The target was a HisA/HisF family protein from Candidatus Verstraetearchaeota archaeon.

Target sequence: MLVIPAIDVKEGVVVQAFKGFRESYKPIESVLCDSREPLDVAKKFAELGFKALYVADLDSIMYGKLNLKLYEELGKLPVKVMLDAGVSTRQGVEKLLRCGVSQVVIGTEGIVDVEEVKEIFNEFDNNVALSLDLKEDKIISLSPLLCGKRPNEALKELINAPIKDVLLIDLAKVGSFLGIDLKQVMELKSVLKDGRLFVGGGVRGLDDILMLKRVSVDGVLVASALHRGLLKVSELKEMGLI

Starting minibinder sequence: DDDDDDDDDDDERRRRRLMEYLEALVAMYHVAAAMLRRSGGSGSSSARAALARAKRILKYLIRRVYRLLYF

Structure prediction before any mutation:
């Protein structure tokens, strides 16, 4: 299991995500990095020894404003980059992969047509991942087939495609330290079976991470707990989590 | 109050129109996506590019209407 820094970008800077209130997100204050520039923060996490990064471009997710220059620079980093830029079409996925990022994350939030997304997973295989975006325990989506469902029910609509990597991201818990809902995690693992599950939102500290490791979660997305020093990089290294 | 009732009726009428726009935009997106699936690369590349552009514009509009409904 890996701990994966989550980097949220808005208006050219790394911002502190909080409960999905994206318009109100402020630039980060971090014990790990003095810079708020996305590439500087990503480089710092790579230097600290993290093997993968999750990047969410909120300007692209919310307004369709792709930042291809940033994505190309991220693609040059010597770590796996998982990018959510709000893309849910074949052409969009191909464009982001050409920038050199390791994996394009397709969030339920931006899905309009489920069949279109299944075809993307059939074509791009390991280079795409599905994000199950939650608010108040329900999937947010532009698709009537997904919107308002529980995560395990929404995944069932998509699981006949070869989806190997799934992220469960609880937007209402991001930056809040409200803790992880293990029941949702276990229900989702039962639907996913042999796939990989990544969990984000509400991580309070090392105890939550160890609990997720015991239930065989493959990765944990963390932001606030790292920036605030509630998770020590040295401890994560000693435990083989980075 | 009558003012409260008038405000609620105007808001409800606006919401109903937005819901109608959202449904139409989503339906048009599904049609464009289905047309791209059926063409399977055998259609002209300019026609496929036009459909891809239409889908991108439709998704942008769908997201905008969605925000107006649920902001």
């Amino acid at each position: 299991m890996l701990v994966i820094p989550a980097i949220d970008v808005k208006e050219g800077v790394v911002v502190q995500a909080f409960k999905g209130f994206r318009e109100s997100y402020k630039p980060i204050e971090s014990v790990l990095c003095d810079s708020r520039e996305p590439l500087d923060v990503a480089k710092k996490f790579a230097e600290l020894g993290f093997k993968a990064l999750y990047v969410a471009d909120l300007d692209s997710i919310m307004y369709g404003k792709l930042n291809l220059k940033l994505y190309e620079e991220l693609g040059k980093l010597p770590v796996k980059v998982m990018l959510d830029a709000g893309v849910s079409t074949r052409q969009g996925v191909e464009k982001l992969l050409r920038c050199g990022v390791s994996q394009v994350v397709i969030g339920t939030e931006g899905i309009v047509d489920v069949e279109e997304v299944k075809e993307i997973f059939n074509e791009f295989d390991n280079n795409v991942a599905l994000s199950l975006d939650l608010k108040e325990d329900k999937i947010i989506s532009l698709s009537p087939l997904l919107c308002g469902k529980r995560p395990n029910e929404a995944l069932k609509e998509l699981i006949n495609a070869p989806i190997k990597d799934v992220l469960l991201i609880d937007l209402a818990k991001v930056g809040s330290f409200l803790g992880i809902d293990l029941k949702q995690v276990m229900e989702l693992k039962s639907v996913l079976k042999d796939g990989r599950l990544f969990v984000g939102g509400g991580v309070r500290g090392l105890d939550d991470i160890l609990m997720l490791k015991r239930v065989s979660v493959d990765g944990v997305l963390v932001a606030s707990a790292l920036h605030r020093g509630l998770l020590k990089v040295s401890e994560l290294k000693e435990m083989g989590l980075i | 109050d009558d003012d409260d009732d008038d405000d609620d009726d105007d808001d409800e009428r606006r919401r109903r129109r937005l819901m109608e726009y959202l449904e139409a935009l989503v339906a048009m997106y599904h049609v464009a996506a289905a047309m791209l699936r059926r063409s399977g690369g055998s259609g002209s590349s300019s026609a496929r590019a036009a459909l891809a552009r239409a889908k991108r514009i439709l998704k942008y509009l769908i997201r905008r209407v969605y925000r107006l409904l649920y902001f």

All structures and binding outcomes described here were predicted computationally, not measured.

The first candidate carried K59Y in the binder's third helix, and predicted affinity rose. The lysine had hydrogen-bonded to target S88 and the backbones of G86 and G110. Tyrosine kept the S88 bond and packed against V112, so its ring probably suited a site that mixes polar and hydrophobic groups. Elsewhere, binder V26 met V112 and binder Y66 bonded to E109, while binder R37 lost its salt bridge to E119. This candidate became the template, the design on which further mutations were made.

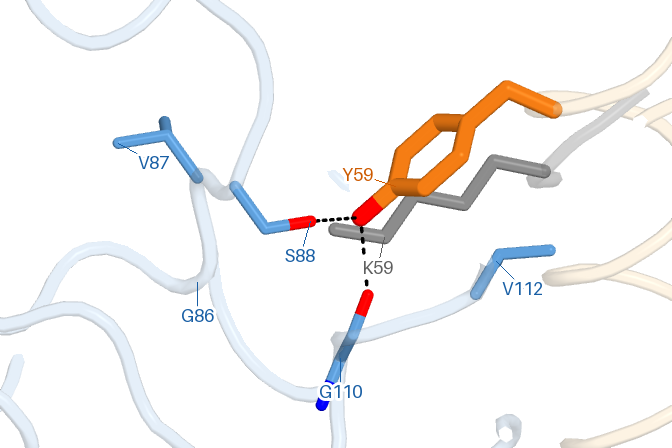
K59Y beside target G86, V87, S88, G110 and V112, with the old side chain gray, the new one orange and target residues blue. Only one of the repeated predictions is pictured each time, with dashes for its possible hydrogen bonds; a bond that most other predictions lack is treated as absent in the text.

A52Q, also in the third helix, was predicted to be neutral. Neither alanine nor glutamine made lasting contact with the target, and the template stayed as it was.

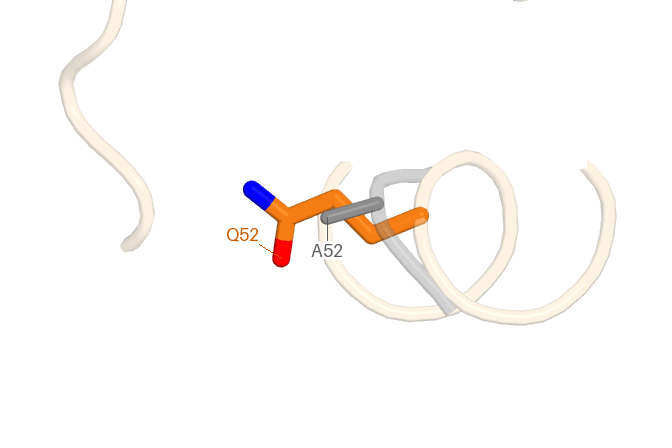
A52Q, with no target residue near enough to show.

With Y29G/A33D/Y66K/F71L, predicted affinity fell sharply, and the binder could no longer be placed reliably. In the template, Y29 lay against target V112, D113 and E116 and hydrogen-bonded to E116. Y66 engaged E109 and L142, F71 rested on M62, and A33 grazed D113. Removing three aromatic rings while putting an acid beside D113 offered several plausible causes, which this candidate could not separate.

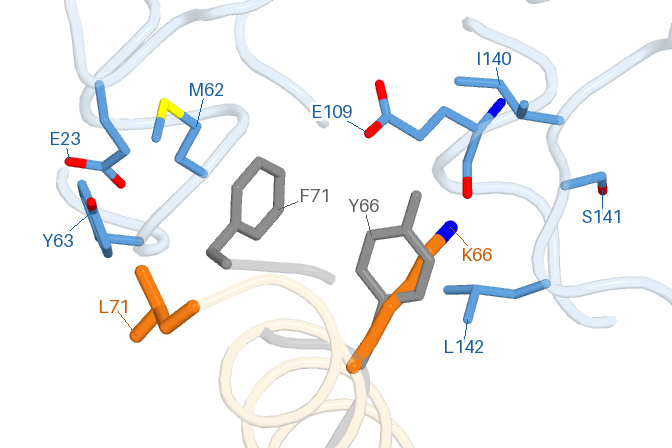
Y66K/F71L overlaid on the template's pose, near target E23, M62, Y63, E109 and L142.

E12R, in the second helix, was computed to be unfavorable. Neither residue held a contact with the target. Binder Y29 lost its packing on E116 and binder Y59 gained a bond to the G86 backbone, but these distant shifts did not clearly explain the result.

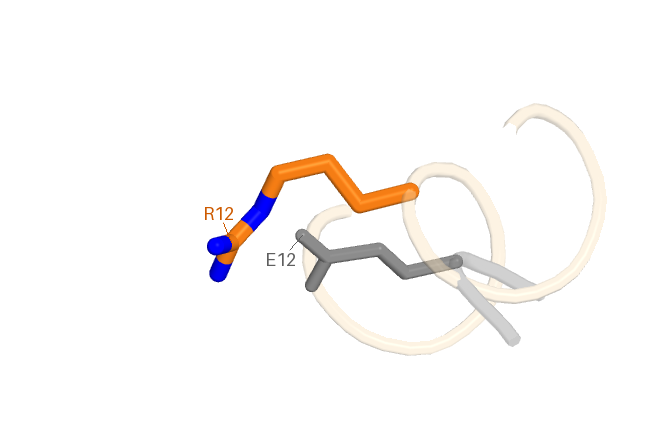
E12R, with no target residue within drawing range.

Predicted affinity dropped for L22R/R56E/I62T, whose binding geometry was uncertain. Binder L22 and I62 had both packed on target L142, with I62 also reaching V112, whereas R56 had no stable partner. Charged and polar replacements probably matched that hydrophobic patch poorly, although no mutation was tested alone.

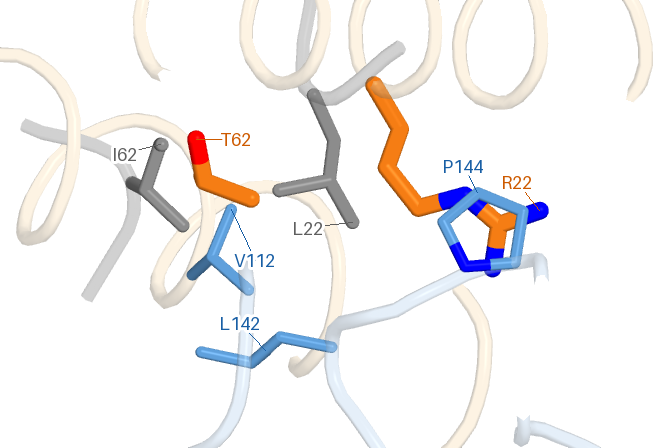
L22R/I62T near target V112, L142 and P144.

Y29K was predicted to be strongly deleterious, leaving no dependable model of the complex. Lysine might seem a natural partner for target D113 and E116. The tyrosine, however, had supplied both a hydrogen bond to E116 and a broad surface against those acids and V112. Positive charge apparently could not replace that fit.

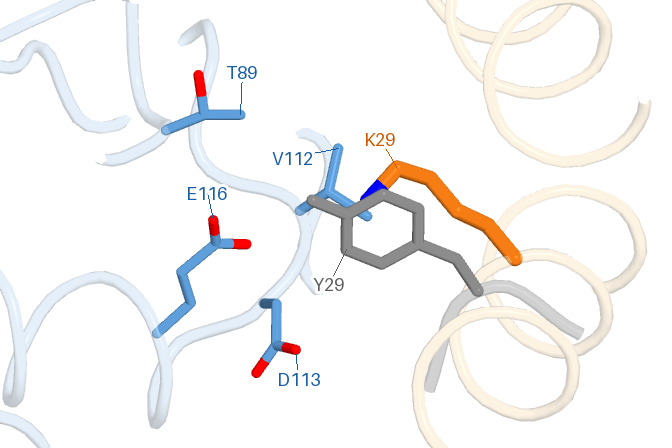
Y29K beside target T89, V112, D113 and E116.

R56D/R67G, both in the third helix, was computed to be favorable and became the template. D56 brushed target T89 and Q91, where arginine had made no lasting contact. G67 gave up the arginine's hydrogen bond to the M62 backbone and most of its packing on M62 and Y63. Meanwhile binder R64 settled against Y63, and binder Y59 bonded to the G86 backbone. The neighbors may have gained room to adjust, but neither mutation could be credited alone.

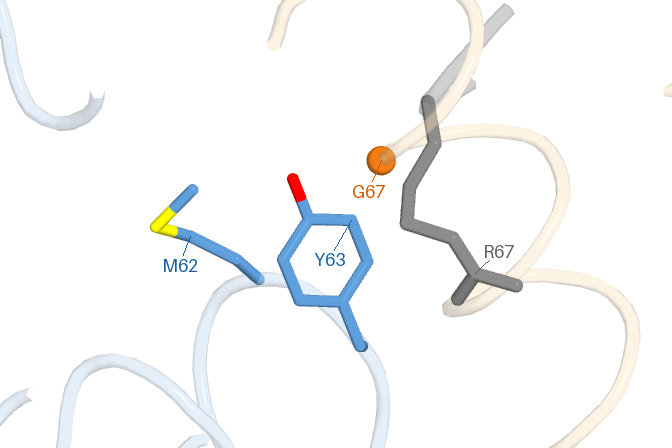
R67G next to target M62 and Y63.

Predicted affinity rose with D10E/E20A/Y70H/F71Q, and all four mutations were carried forward. Positions 10 and 20, in the second helix, stayed clear of the target. At the binder's C-terminus, H70 lightly touched target E23, as tyrosine had, and also M62. Q71 retained only Y63 from the phenylalanine's contacts with R22, E23, M62 and Y63, while binder Y66 gained packing on M62. A large hydrophobic terminal residue thus seemed dispensable, though the source of the gain was unclear.

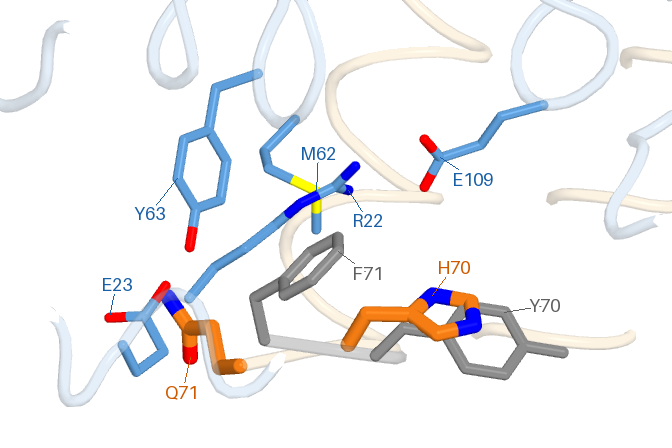
Y70H/F71Q near target R22, E23, M62, Y63 and E109.

For A33K/R63M, predicted affinity fell steeply and the binder's placement became uncertain. Binder R63, in the third helix, had hydrogen-bonded to the backbone of target I61 and packed on I61 and G86. Methionine could not donate that bond, and lysine added bulk at position 33, where alanine had just reached D113.

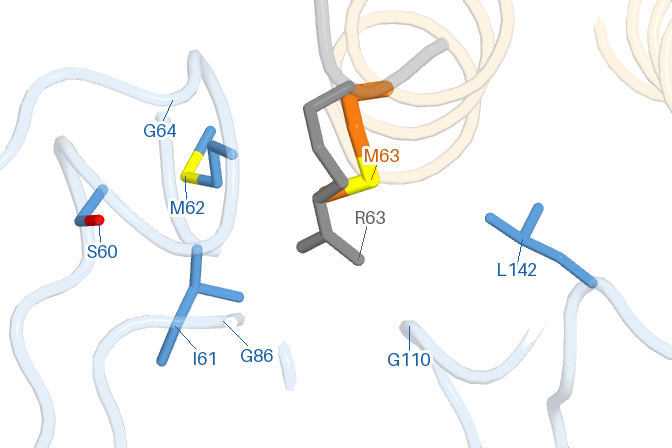
R63M among target S60, I61, M62, G86 and G110.

R63M alone was also predicted to be deleterious, though less severely. Methionine merely skimmed target I61, M62 and L142, and binder Y66 and G67 lost contacts with M62. Arginine's bond to the target backbone therefore probably helped seat this end of the helix. The milder decline also suggested that A33K had added a penalty of its own. The template kept R63.

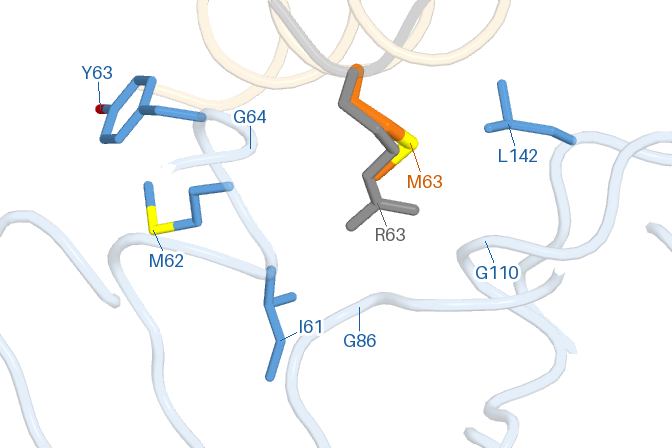
R63M near target I61, M62, Y63, G86 and L142.

D56H/Y66D was computed to be highly unfavorable, with no trustworthy binding arrangement. In the template, D56 rested against target Q91, while Y66 packed on M62, E109 and L142 and hydrogen-bonded to E109. Aspartate at 66 would remove the ring and bring a negative charge toward a glutamate. That was the likelier cause, although D56H could have contributed.

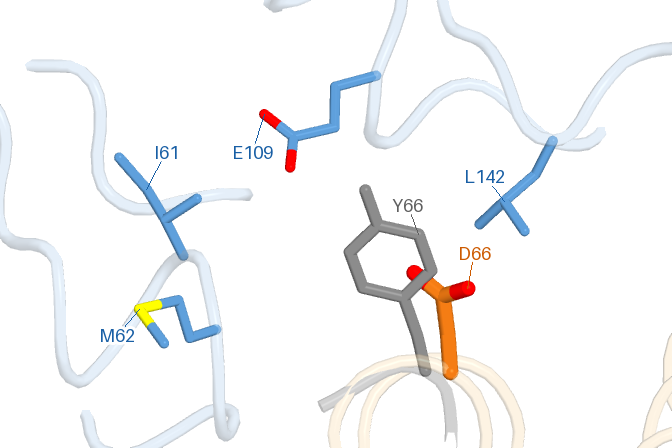
Y66D beside target I61, M62, E109 and L142.

Q71H left predicted affinity essentially unchanged and was not kept. Glutamine had packed on target Y63, whereas histidine both packed against and hydrogen-bonded to E23 and Y63. Bonds from a chain end may be worth little, since a mobile, exposed residue can bond to water instead.

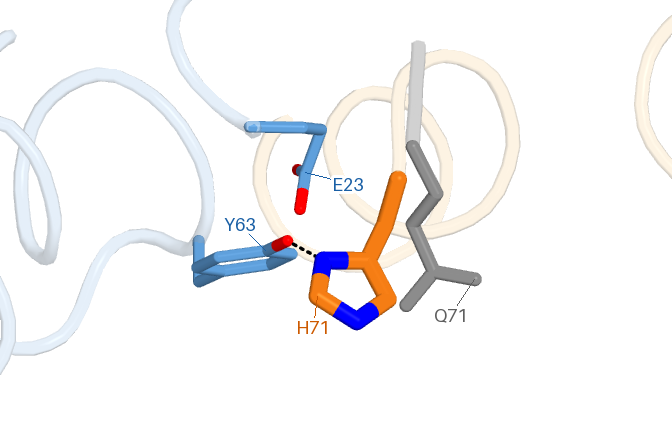
Q71H with target E23 and Y63.

Y29H/D56L/Y59R/I62M brought a large fall in predicted affinity, and the model found no convincing placement. Binder Y29, Y59 and I62 had all packed on target V112, with Y29 also bonding to E116 and Y59 to S88 and the G86 and G110 backbones. D56 had lain against Q91. Reshaping so much of the surface around V112 probably spoiled the fit, but the individual effects remained unknown.

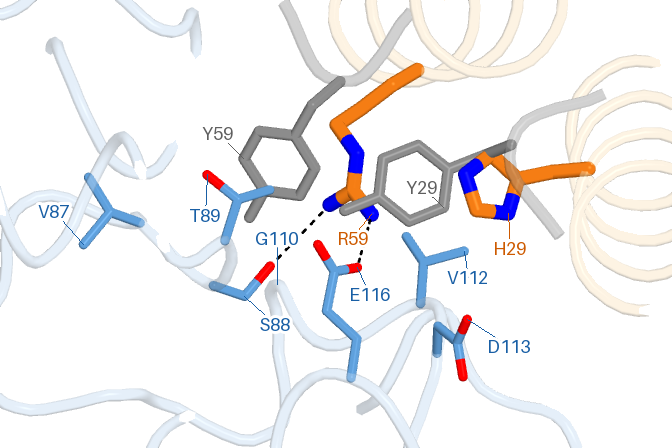
Y29H/Y59R near target S88, T89, G110, V112, D113 and E116.

A52V was computed to be neutral. Valine just reached target Q91, which alanine had not. Together with A52Q, this suggested a tolerant position at the rim, and the template was retained.

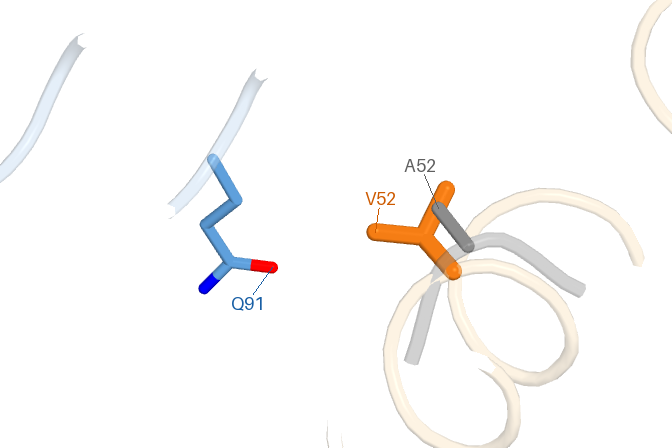
A52V beside target Q91.

H30Q, in the second helix, was predicted to be beneficial and entered the template. Histidine had packed on target V112 and D113, whereas glutamine hydrogen-bonded to the V112 backbone. Its flexible amide may have reached that backbone more easily than a ring could. Binder Y59 exchanged a bond to the G110 backbone for one to the S88 backbone, and binder R63 added a bond to the S60 backbone, while packing on Q91 and Y63 diminished.

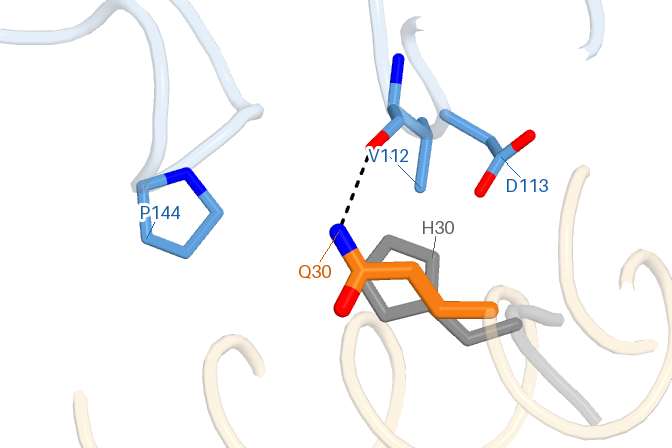
H30Q near target V112, D113 and P144.

With E23K/G40R/A52Q, predicted affinity rose, giving a new template. R40, in the loop after the second helix, formed a salt bridge with target E119, which glycine could not do. Binder K23 and Q52, like their predecessors, had no lasting partners. The bridge was the most direct explanation, and A52Q had earlier been neutral, but the charge reversal at 23 might also have helped.

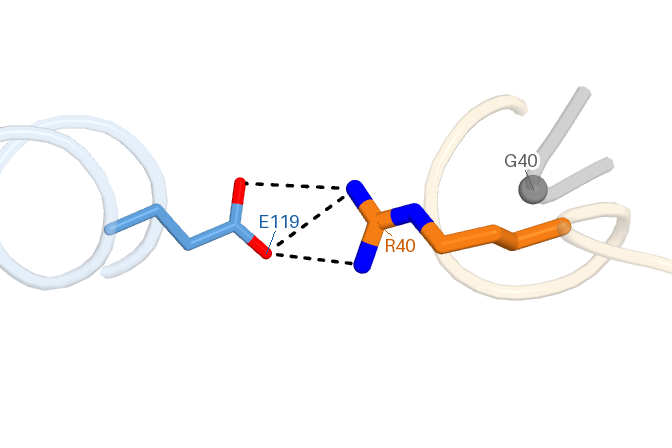
G40R beside target E119.

D5I/D6G/R16K made no appreciable difference to predicted affinity, so the template stood. Positions 5 and 6 in the first helix and 16 in the second lacked stable target contacts both before and after.

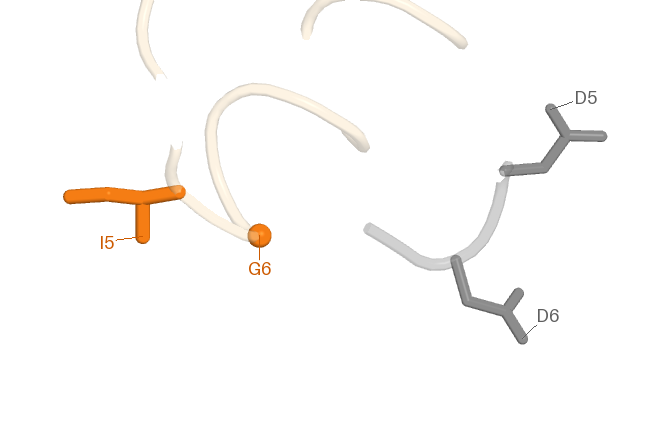
D5I/D6G with the earlier binder overlaid on the new pose and no target residue near enough to show.

The best design overall was the template that E23K/G40R/A52Q produced, which also carried K59Y, R56D/R67G, D10E/E20A/Y70H/F71Q and H30Q. Its predicted affinity was far above that of the starting design, and its interface was modelled with confidence.

Final sequence: DDDDDDDDDEDERRRRRLMAYLKALVAMYQVAAAMLRRSRGSGSSSARAALQRAKDILYYLIRRVYGLLHQ

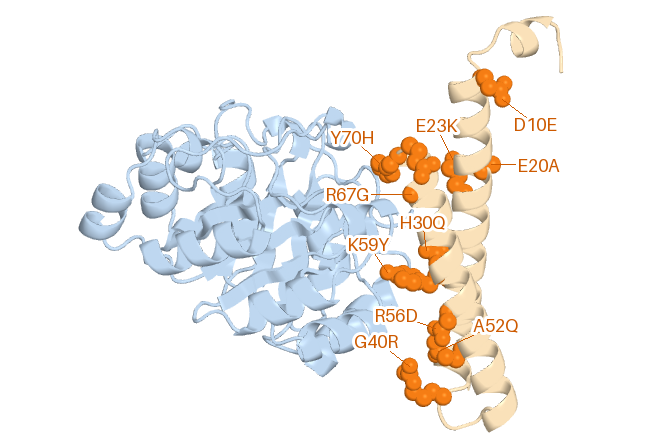
The final complex, with the target pale blue, the binder pale orange and side chains that differ from the start as orange spheres.

Taken together, the predictions favored a binder that covered target V112 and L142 with hydrophobic side chains, here L22, V26 and I62. Around that core they favored tyrosines, which could pack and hydrogen-bond at once: binder Y29 at target V112, D113 and E116, Y59 at S88 and T89, and Y66 at M62, E109 and L142. The target's exposed backbone suited hydrogen-bonding side chains, with binder Q30 reaching V112 and R63 reaching S60 and I61. At the edges, binder R37, R40 and K55 paired with the acidic D113, E119 and E116, respectively, and H70 rested on M62 and Y63. Binder positions 52 and 71 tolerated some variety.

The clearest things to avoid, according to the predictions, were lysine in place of the binder's Y29 and methionine in place of its R63, and E12R was disfavored for reasons the contacts left open. Evidence from combined mutations also argued, less firmly, against charged residues at binder positions 33 and 66 and polar ones at 22 and 62.